The target is small ribosomal subunit protein bS6 from the Bacteroidota/Chlorobiota group.

Target sequence: MAQKYQYELTYVISGVVKQNQVDDIVRKVNHLIESNDGDVLEVDEWGNQRLAYEIDRKRSGYYVNMYFQAPGELVPRLERELDINDDVLRYLTLRMDAKMRRHYEQRKKRRAQEAAEEEAADESDEE

Starting binder sequence: MTVEEAFDKYEKRVPGLEGADKFMEAVILLANKPDRLEEYIELYFSEYAEVGKEVIDALRKLNQ

A model of the two together, with the target as the first chain:
């Protein structure tokens, strides 16, 4: 039974590509993970960001931040796919240890609890 | 001094430890988001906390 780990991946797509091309890249990444015994946990597209310095004469990039779970042998394959894609400027894959996984889950619980409390409070303030 | 010049300066001070290239890639990736980078250093790169603090201080000054 292959052991799975949780990862945080951030990658930057060239700011000159169109949104449909961005969407295709995001879909391809997610499909690669899910087709190889992985699970996409969260995708948070940060959108176009100004780069701190010029990469390949470009001053902006489209940032995608995501969390996924997969067998460890997926990561080199995923990184190779990002490496060969000329539209991906940079990427960083970080494996989450137990402390980081707890921190991530606690943040999710707080967001969910805060949302539920806001809805309950709005309903009780009706009169 | 530009953000590129600050980055080049601090790259030479990163120890040649395993994981150093991932730390520097995080700095490259998040130089425009120093608060997020600081969180990454605390969570993923605590062994680089002293150098990371210097990098964060420099990036915050450059963004002002």
């Amino acid at each position: 039974m292959a052991q799975k780990y949780q990862y945080e991946l951030t990658y930057v797509i060239s700011g000159v590509v169109k949104q449909n091309q961005v969407d295709d890249i995001v879909r391809k990444v997610n499909h690669l993970i899910e087709s190889n015994d992985g699970d996409v946990l969260e995708v948070d597209e940060w959108g176009n960001q100004r780069l701190a310095y010029e990469i390949d004469r470009k001053r902006s990039g489209y940032y995608v931040n995501m969390y996924f779970q997969a067998p460890g042998e997926l990561v080199p394959r995923l990184e190779r796919e990002l490496d060969i894609n000329d539209d991906v400027l940079r990427y960083l894959t970080l494996r989450m240890d137990a402390k980081m996984r707890r921190h991530y889950e606690q943040r999710k619980k707080r967001r969910a609890q805060e949302a539920a409390e806001e809805e309950a409070a709005d309903e009780s303030d009706e009169e | 001094m530009t953000v590129e010049e600050a980055f080049d300066k601090y790259e030479k001070r990163v120890p040649g430890l395993e994981g150093a290239d991932k730390f520097m890639e995080a700095v490259i990736l998040l130089a425009n988001k120093p608060d997020r980078l600081e969180e990454y250093i605390e969570l993923y790169f605590s062994e680089y906390a002293e150098v990371g603090k210097e990098v964060i201080d420099a990036l915050r000054k450059l963004n002002q």

All structures and outcomes here reflect how a structure prediction model sees the interface, and none is a laboratory measurement.

Round 1 puts lysine in place of the binder's Ile28, on helix 2, and outperforms the starting design in silico. Like isoleucine, lysine lies against target Arg90, but its backbone also hydrogen-bonds to target Tyr53. Binder Phe7 and Ala31 now meet that tyrosine, while Val3 and Glu4 lose contacts, suggesting that the binder settles differently against this target loop. The variant becomes the parent sequence.

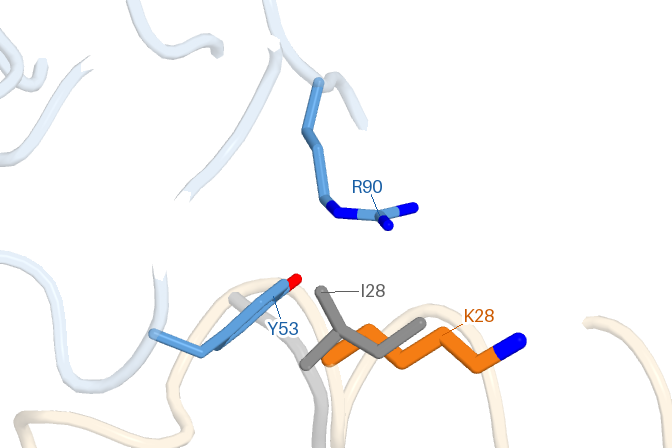
Lysine in place of Ile28 near target Tyr53 and Arg90, with the old side chain gray, the new one orange and target residues blue. Dashes in these pictures mark polar contacts in a single prediction; the description keeps to bonds found in a majority of the models.

In round 2, glutamate in place of binder Leu29, also on helix 2, underperforms the parent sequence by a wide margin. Leucine rests on target Thr10, Arg90 and Leu92, and its backbone hydrogen-bonds to target Tyr63. The variant cannot be placed with confidence, probably because burying a charge against these strands is costly.

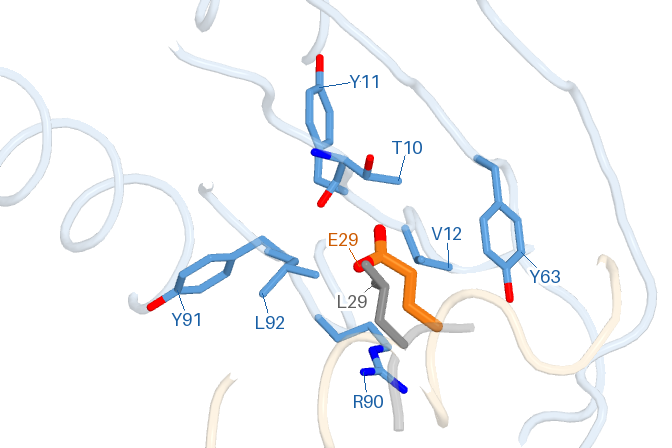
Glutamate in place of Leu29, with target Thr10, Tyr63, Arg90 and Leu92.

Histidine in place of binder Tyr44, on helix 3, underperforms in round 3. It keeps tyrosine's hydrogen bond to target Glu8 and its contacts with target Leu94 and Met100. However, binder Tyr40 loses its hydrogen bonds to target Glu8 and Thr10, so the smaller ring may disturb its neighbours.

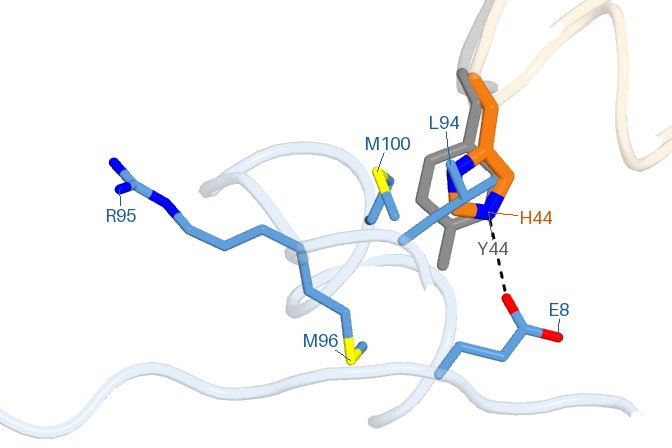
Histidine in place of Tyr44, with target Glu8, Leu94 and Met100.

Round 4 combines aspartate in place of binder Leu29 with methionine in place of Leu30, and underperforms severely. Leu30 normally touches target Trp46, but the variant has no reliable binding mode. The mutations are not separated, although a second failure with an acid at position 29 fits a need for a nonpolar side chain.

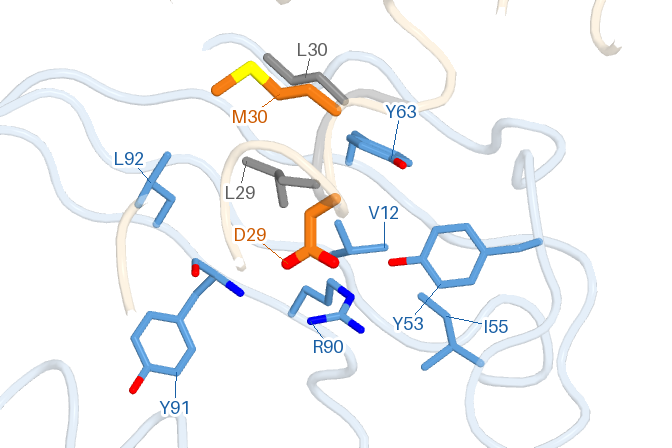
Aspartate and methionine in place of Leu29 and Leu30, laid onto the parent's pose near target Tyr63, Arg90 and Leu92.

With methionine in place of binder Phe7 and tryptophan in place of Tyr44, round 5 underperforms. Methionine, on helix 1, gives up phenylalanine's contact with target Tyr53. Tryptophan keeps the hydrogen bond to target Glu8 and extends to target Arg95 and Met96, while binder Tyr40 loses its bond to target Thr10. Either mutation could be responsible.

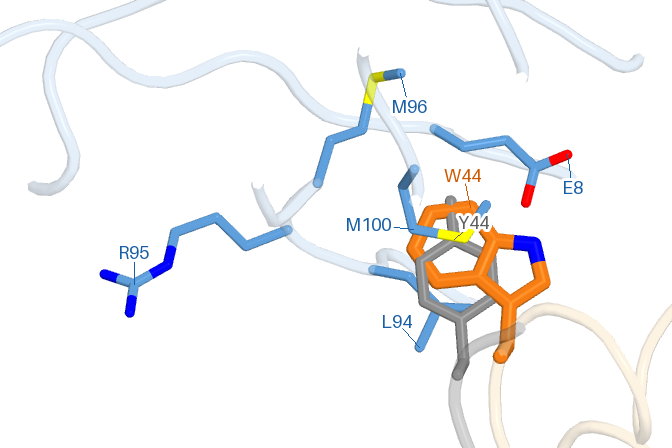
Tryptophan in place of Tyr44, with target Glu8, Leu94, Arg95, Met96 and Met100.

Round 6, with glutamine in place of binder Glu4 and arginine in place of Ala31, underperforms heavily. Position 4 goes from grazing the target to making no lasting contact. Arginine, in the loop after helix 2, adds target Ala52 to alanine's contact with Tyr53, but binder Val3, Phe7 and Lys28 all lose interactions with that tyrosine. Crowding is a plausible cause, though arginine is not tested alone.

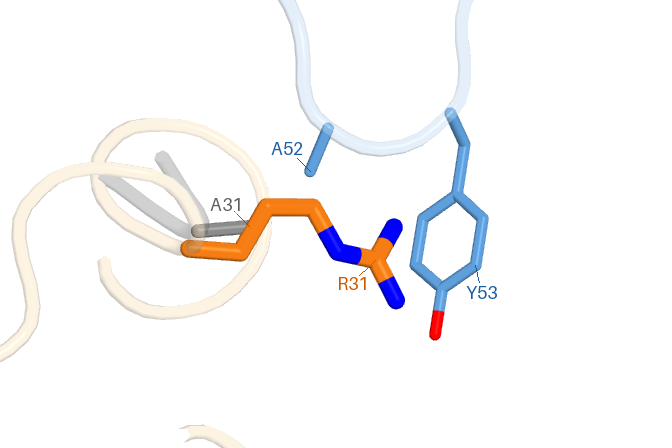
Arginine in place of Ala31, with target Ala52 and Tyr53.

Methionine in place of binder Glu25, together with phenylalanine in place of Tyr40, underperforms in round 7. Methionine, on helix 2, trades a salt bridge with target Arg90 for packing against Arg90 and Leu92. Phenylalanine, on helix 3, still touches target Glu8 and Leu94 but lacks the hydroxyl that bonded to Glu8 and Thr10. Either polar loss may account for the result.

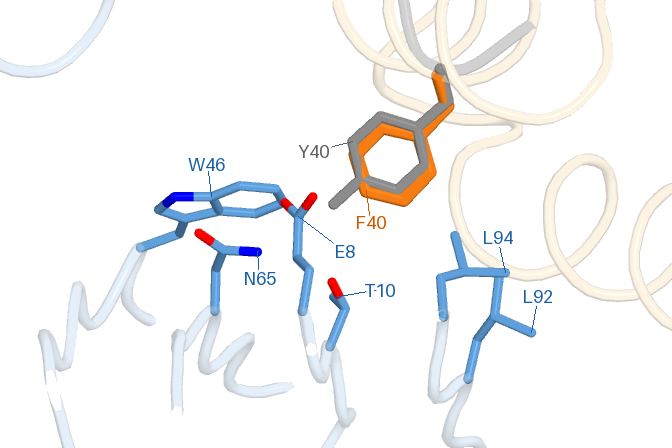
Phenylalanine in place of Tyr40, with target Glu8, Thr10 and Leu94.

Round 8 puts arginine in place of binder Tyr40 and outperforms the parent sequence. Tyrosine's hydrogen bonds and its contact with target Leu94 give way to a salt bridge with target Glu8 and packing against Trp46. Pairing with the acid appears to outweigh these losses and the nearby positive charge of target Arg107. Arg40 is carried forward.

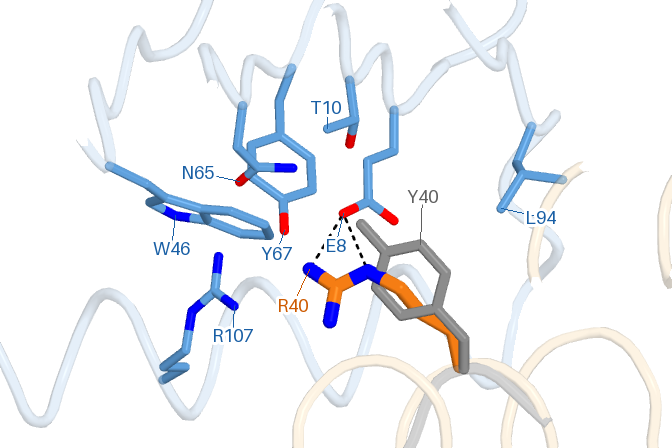
Arginine in place of Tyr40, with target Glu8, Thr10, Trp46 and Arg107.

In round 9, phenylalanine in place of binder Ala31 underperforms by a large margin. Alanine only brushes target Ala52 and Tyr53, whereas the ring presses on Leu51 and Ala52. Binder Lys28 loses its hydrogen bond to target Tyr53, and binder Lys22 its salt bridge to target Glu79. This single mutation suggests that bulk here pushes the binder out of position.

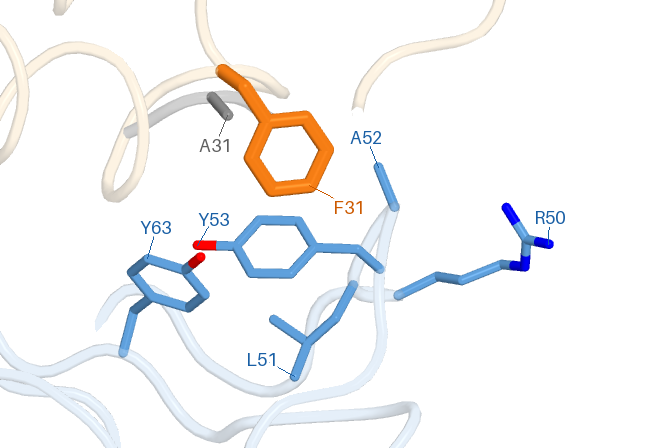
Phenylalanine in place of Ala31, with target Leu51, Ala52 and Tyr53.

Round 10 pairs glutamine in place of binder Glu25 with isoleucine in place of Ala31, and underperforms sharply. The new side chains make fuller contact with target Leu92 and Ala52, respectively. Glutamine's share in the result is unknown, but all three larger residues at position 31 coincide with loss of the bond from binder Lys28 to target Tyr53.

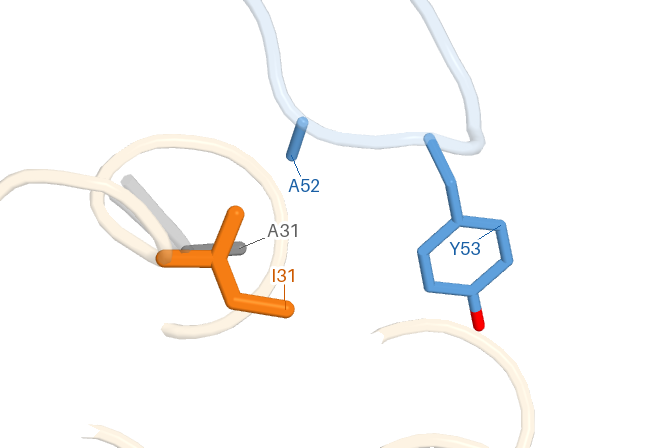
Isoleucine in place of Ala31, with target Ala52 and Tyr53.

Isoleucine in place of binder Tyr44 underperforms drastically in round 11, leaving no dependable model of the complex. Tyrosine hydrogen-bonds to target Glu8 while covering Leu94, Met96 and Met100. Isoleucine has neither a ring nor a side-chain hydrogen-bond donor, which may explain why the histidine and tryptophan variants suffer less.

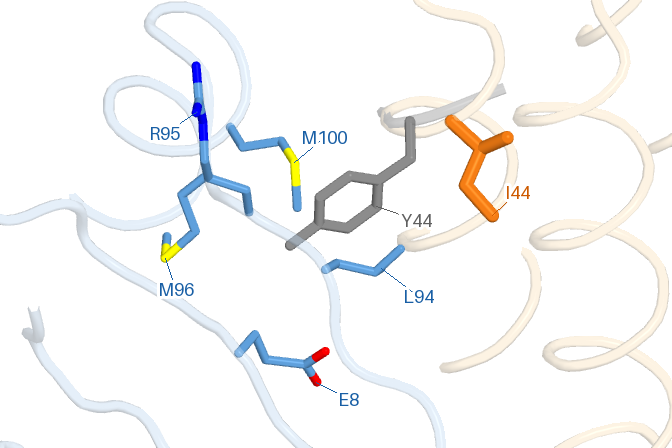
Isoleucine in place of Tyr44, with target Glu8, Leu94, Met96 and Met100.

Round 12 restores isoleucine in place of binder Lys28 and underperforms. Isoleucine touches target Tyr53 and Arg90, but the backbone hydrogen bond to Tyr53 disappears. As in round 1, lysine seems to permit a better backbone placement.

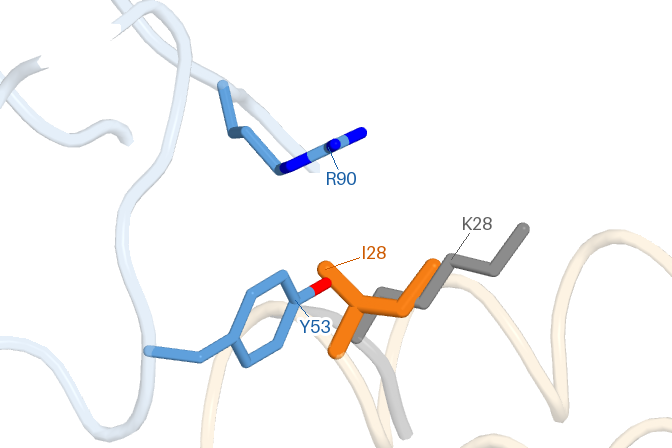
Isoleucine in place of Lys28, with target Tyr53 and Arg90.

With lysine in place of binder Glu39 and leucine in place of Asn63, round 13 outperforms the parent sequence. On helix 3, a hydrogen bond to target His103 becomes a packing contact. On helix 4, leucine settles against target Ala52, which asparagine only skims. Better nonpolar contact may help, but neither mutation can be credited alone. Both enter the parent sequence.

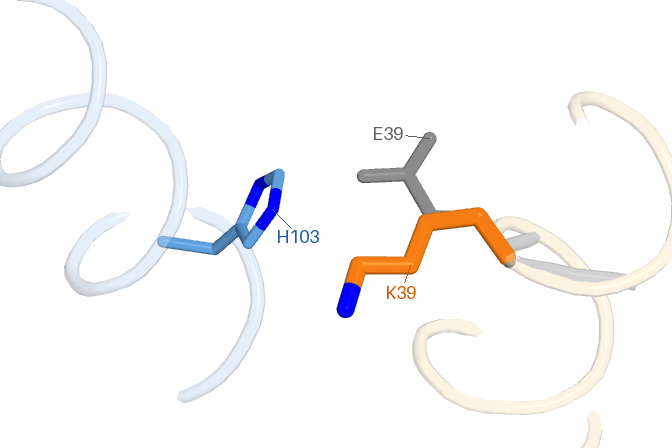
Lysine in place of Glu39, with target His103.

In round 14, threonine in place of binder Phe45 underperforms greatly, and the binder's position becomes uncertain. Phenylalanine, in the loop after helix 3, lies against target Leu94. A short, polar side chain probably cannot cover this hydrophobic spot.

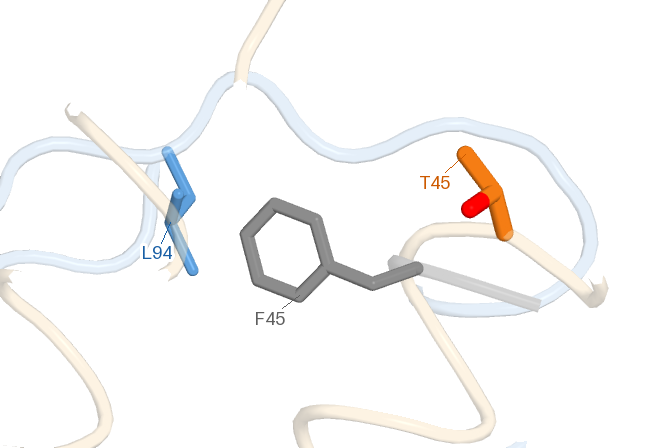
Threonine in place of Phe45, with target Leu94.

Round 15 introduces serine in place of binder Glu42 and leucine in place of Ala58, and underperforms markedly, with no convincing binding mode. Glu42, on helix 3, hydrogen-bonds to target Lys99 through its own backbone, and Ala58, on helix 4, makes no lasting target contact. These contacts do not explain the loss.

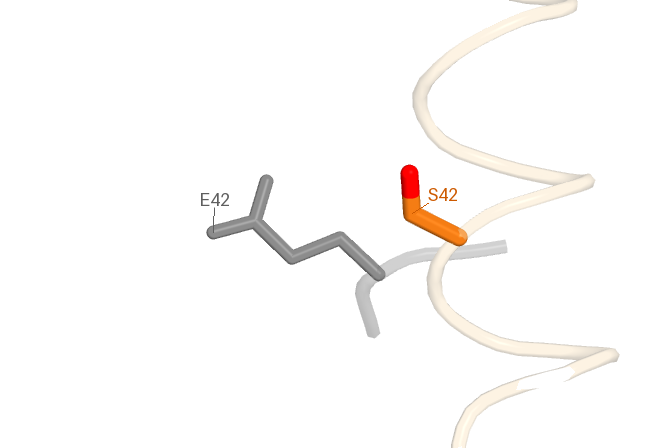
Serine in place of Glu42, laid onto the parent's pose, with no target residue close enough to draw.

Tyrosine in place of binder Lys22, combined with serine in place of Glu42, underperforms by a wide margin in round 16. The complex again cannot be modelled reliably. Tyrosine removes the helix 2 amine that bonds to the backbone of target Thr93, but the accompanying serine prevents assigning the loss to it.

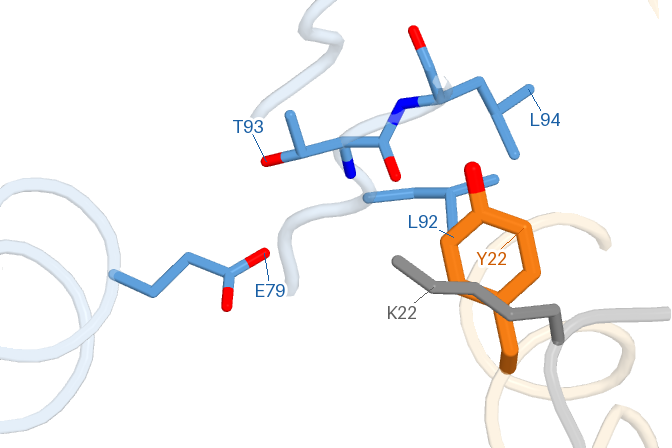
Tyrosine in place of Lys22, laid onto the parent's pose near target Glu79, Leu92, Thr93 and Leu94.

Round 17, with phenylalanine in place of both binder Leu43 and Tyr48, underperforms severely and yields no trustworthy placement. Leu43, on helix 3, fits against Lys99, Met100 and His103 of a target helix, while the loop residue Tyr48 has no steady target contact. A ring may be too bulky at position 43, or losing the hydroxyl at 48 may unsettle the binder itself.

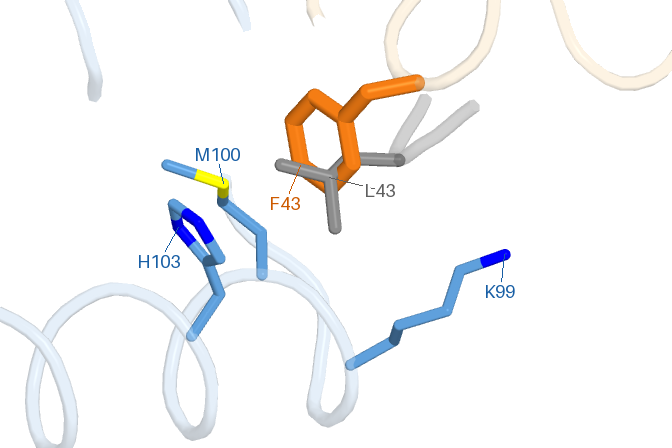
Phenylalanine in place of Leu43, laid onto the parent's pose near target Lys99, Met100 and His103.

In round 18, leucine in place of binder Glu42 underperforms heavily, again without a credible binding mode. Leucine could in principle make the same backbone bond to target Lys99, so that contact offers no explanation. All three variants lacking Glu42 fare poorly, hinting that it supports the binder's shape or charge balance.

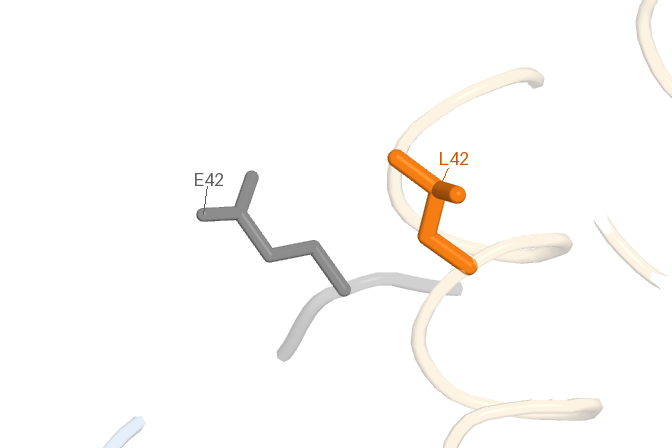
Leucine in place of Glu42, laid onto the parent's pose, with no target residue close enough to draw.

The best design comes from round 13 and carries Lys28, Lys39, Arg40 and Leu63. It far outperforms the starting design in silico, and its interface is predicted with confidence.

Final binder sequence: MTVEEAFDKYEKRVPGLEGADKFMEAVKLLANKPDRLEKRIELYFSEYAEVGKEVIDALRKLLQ

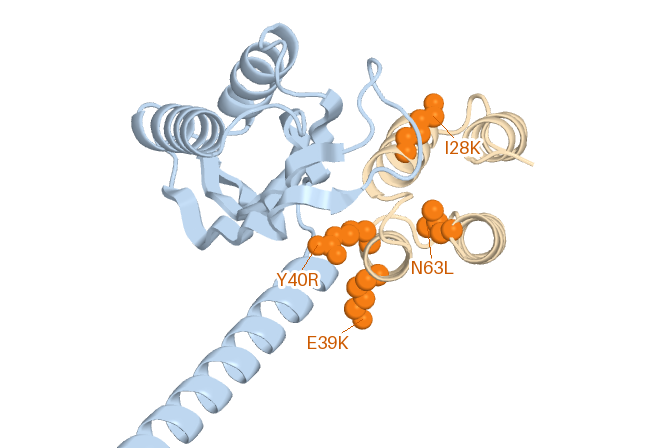
The final complex, with the target pale blue, the binder pale orange and side chains that differ from the start as orange spheres.

Against this target, the predictions favor hydrophobic cover of the strands: binder Leu29 over target Thr10, Arg90 and Leu92, and binder Phe45 on target Leu94. Target Glu8 is best met by arginine at binder position 40 and tyrosine at 44, whose ring also covers target Leu94, Met96 and Met100. Beside the target's Tyr53 loop, they favor lysine at binder position 28 and a small alanine at 31. Binder Lys39 and Leu63 are supported as a pair, and Glu42 is worth keeping although its role is unclear. Evidence for retaining binder Phe7, Lys22, Leu30 and Leu43 comes only from combined mutations. The predictions disfavor acids at binder position 29, bulk at 31, and loss of the aromatic ring at 44 or 45.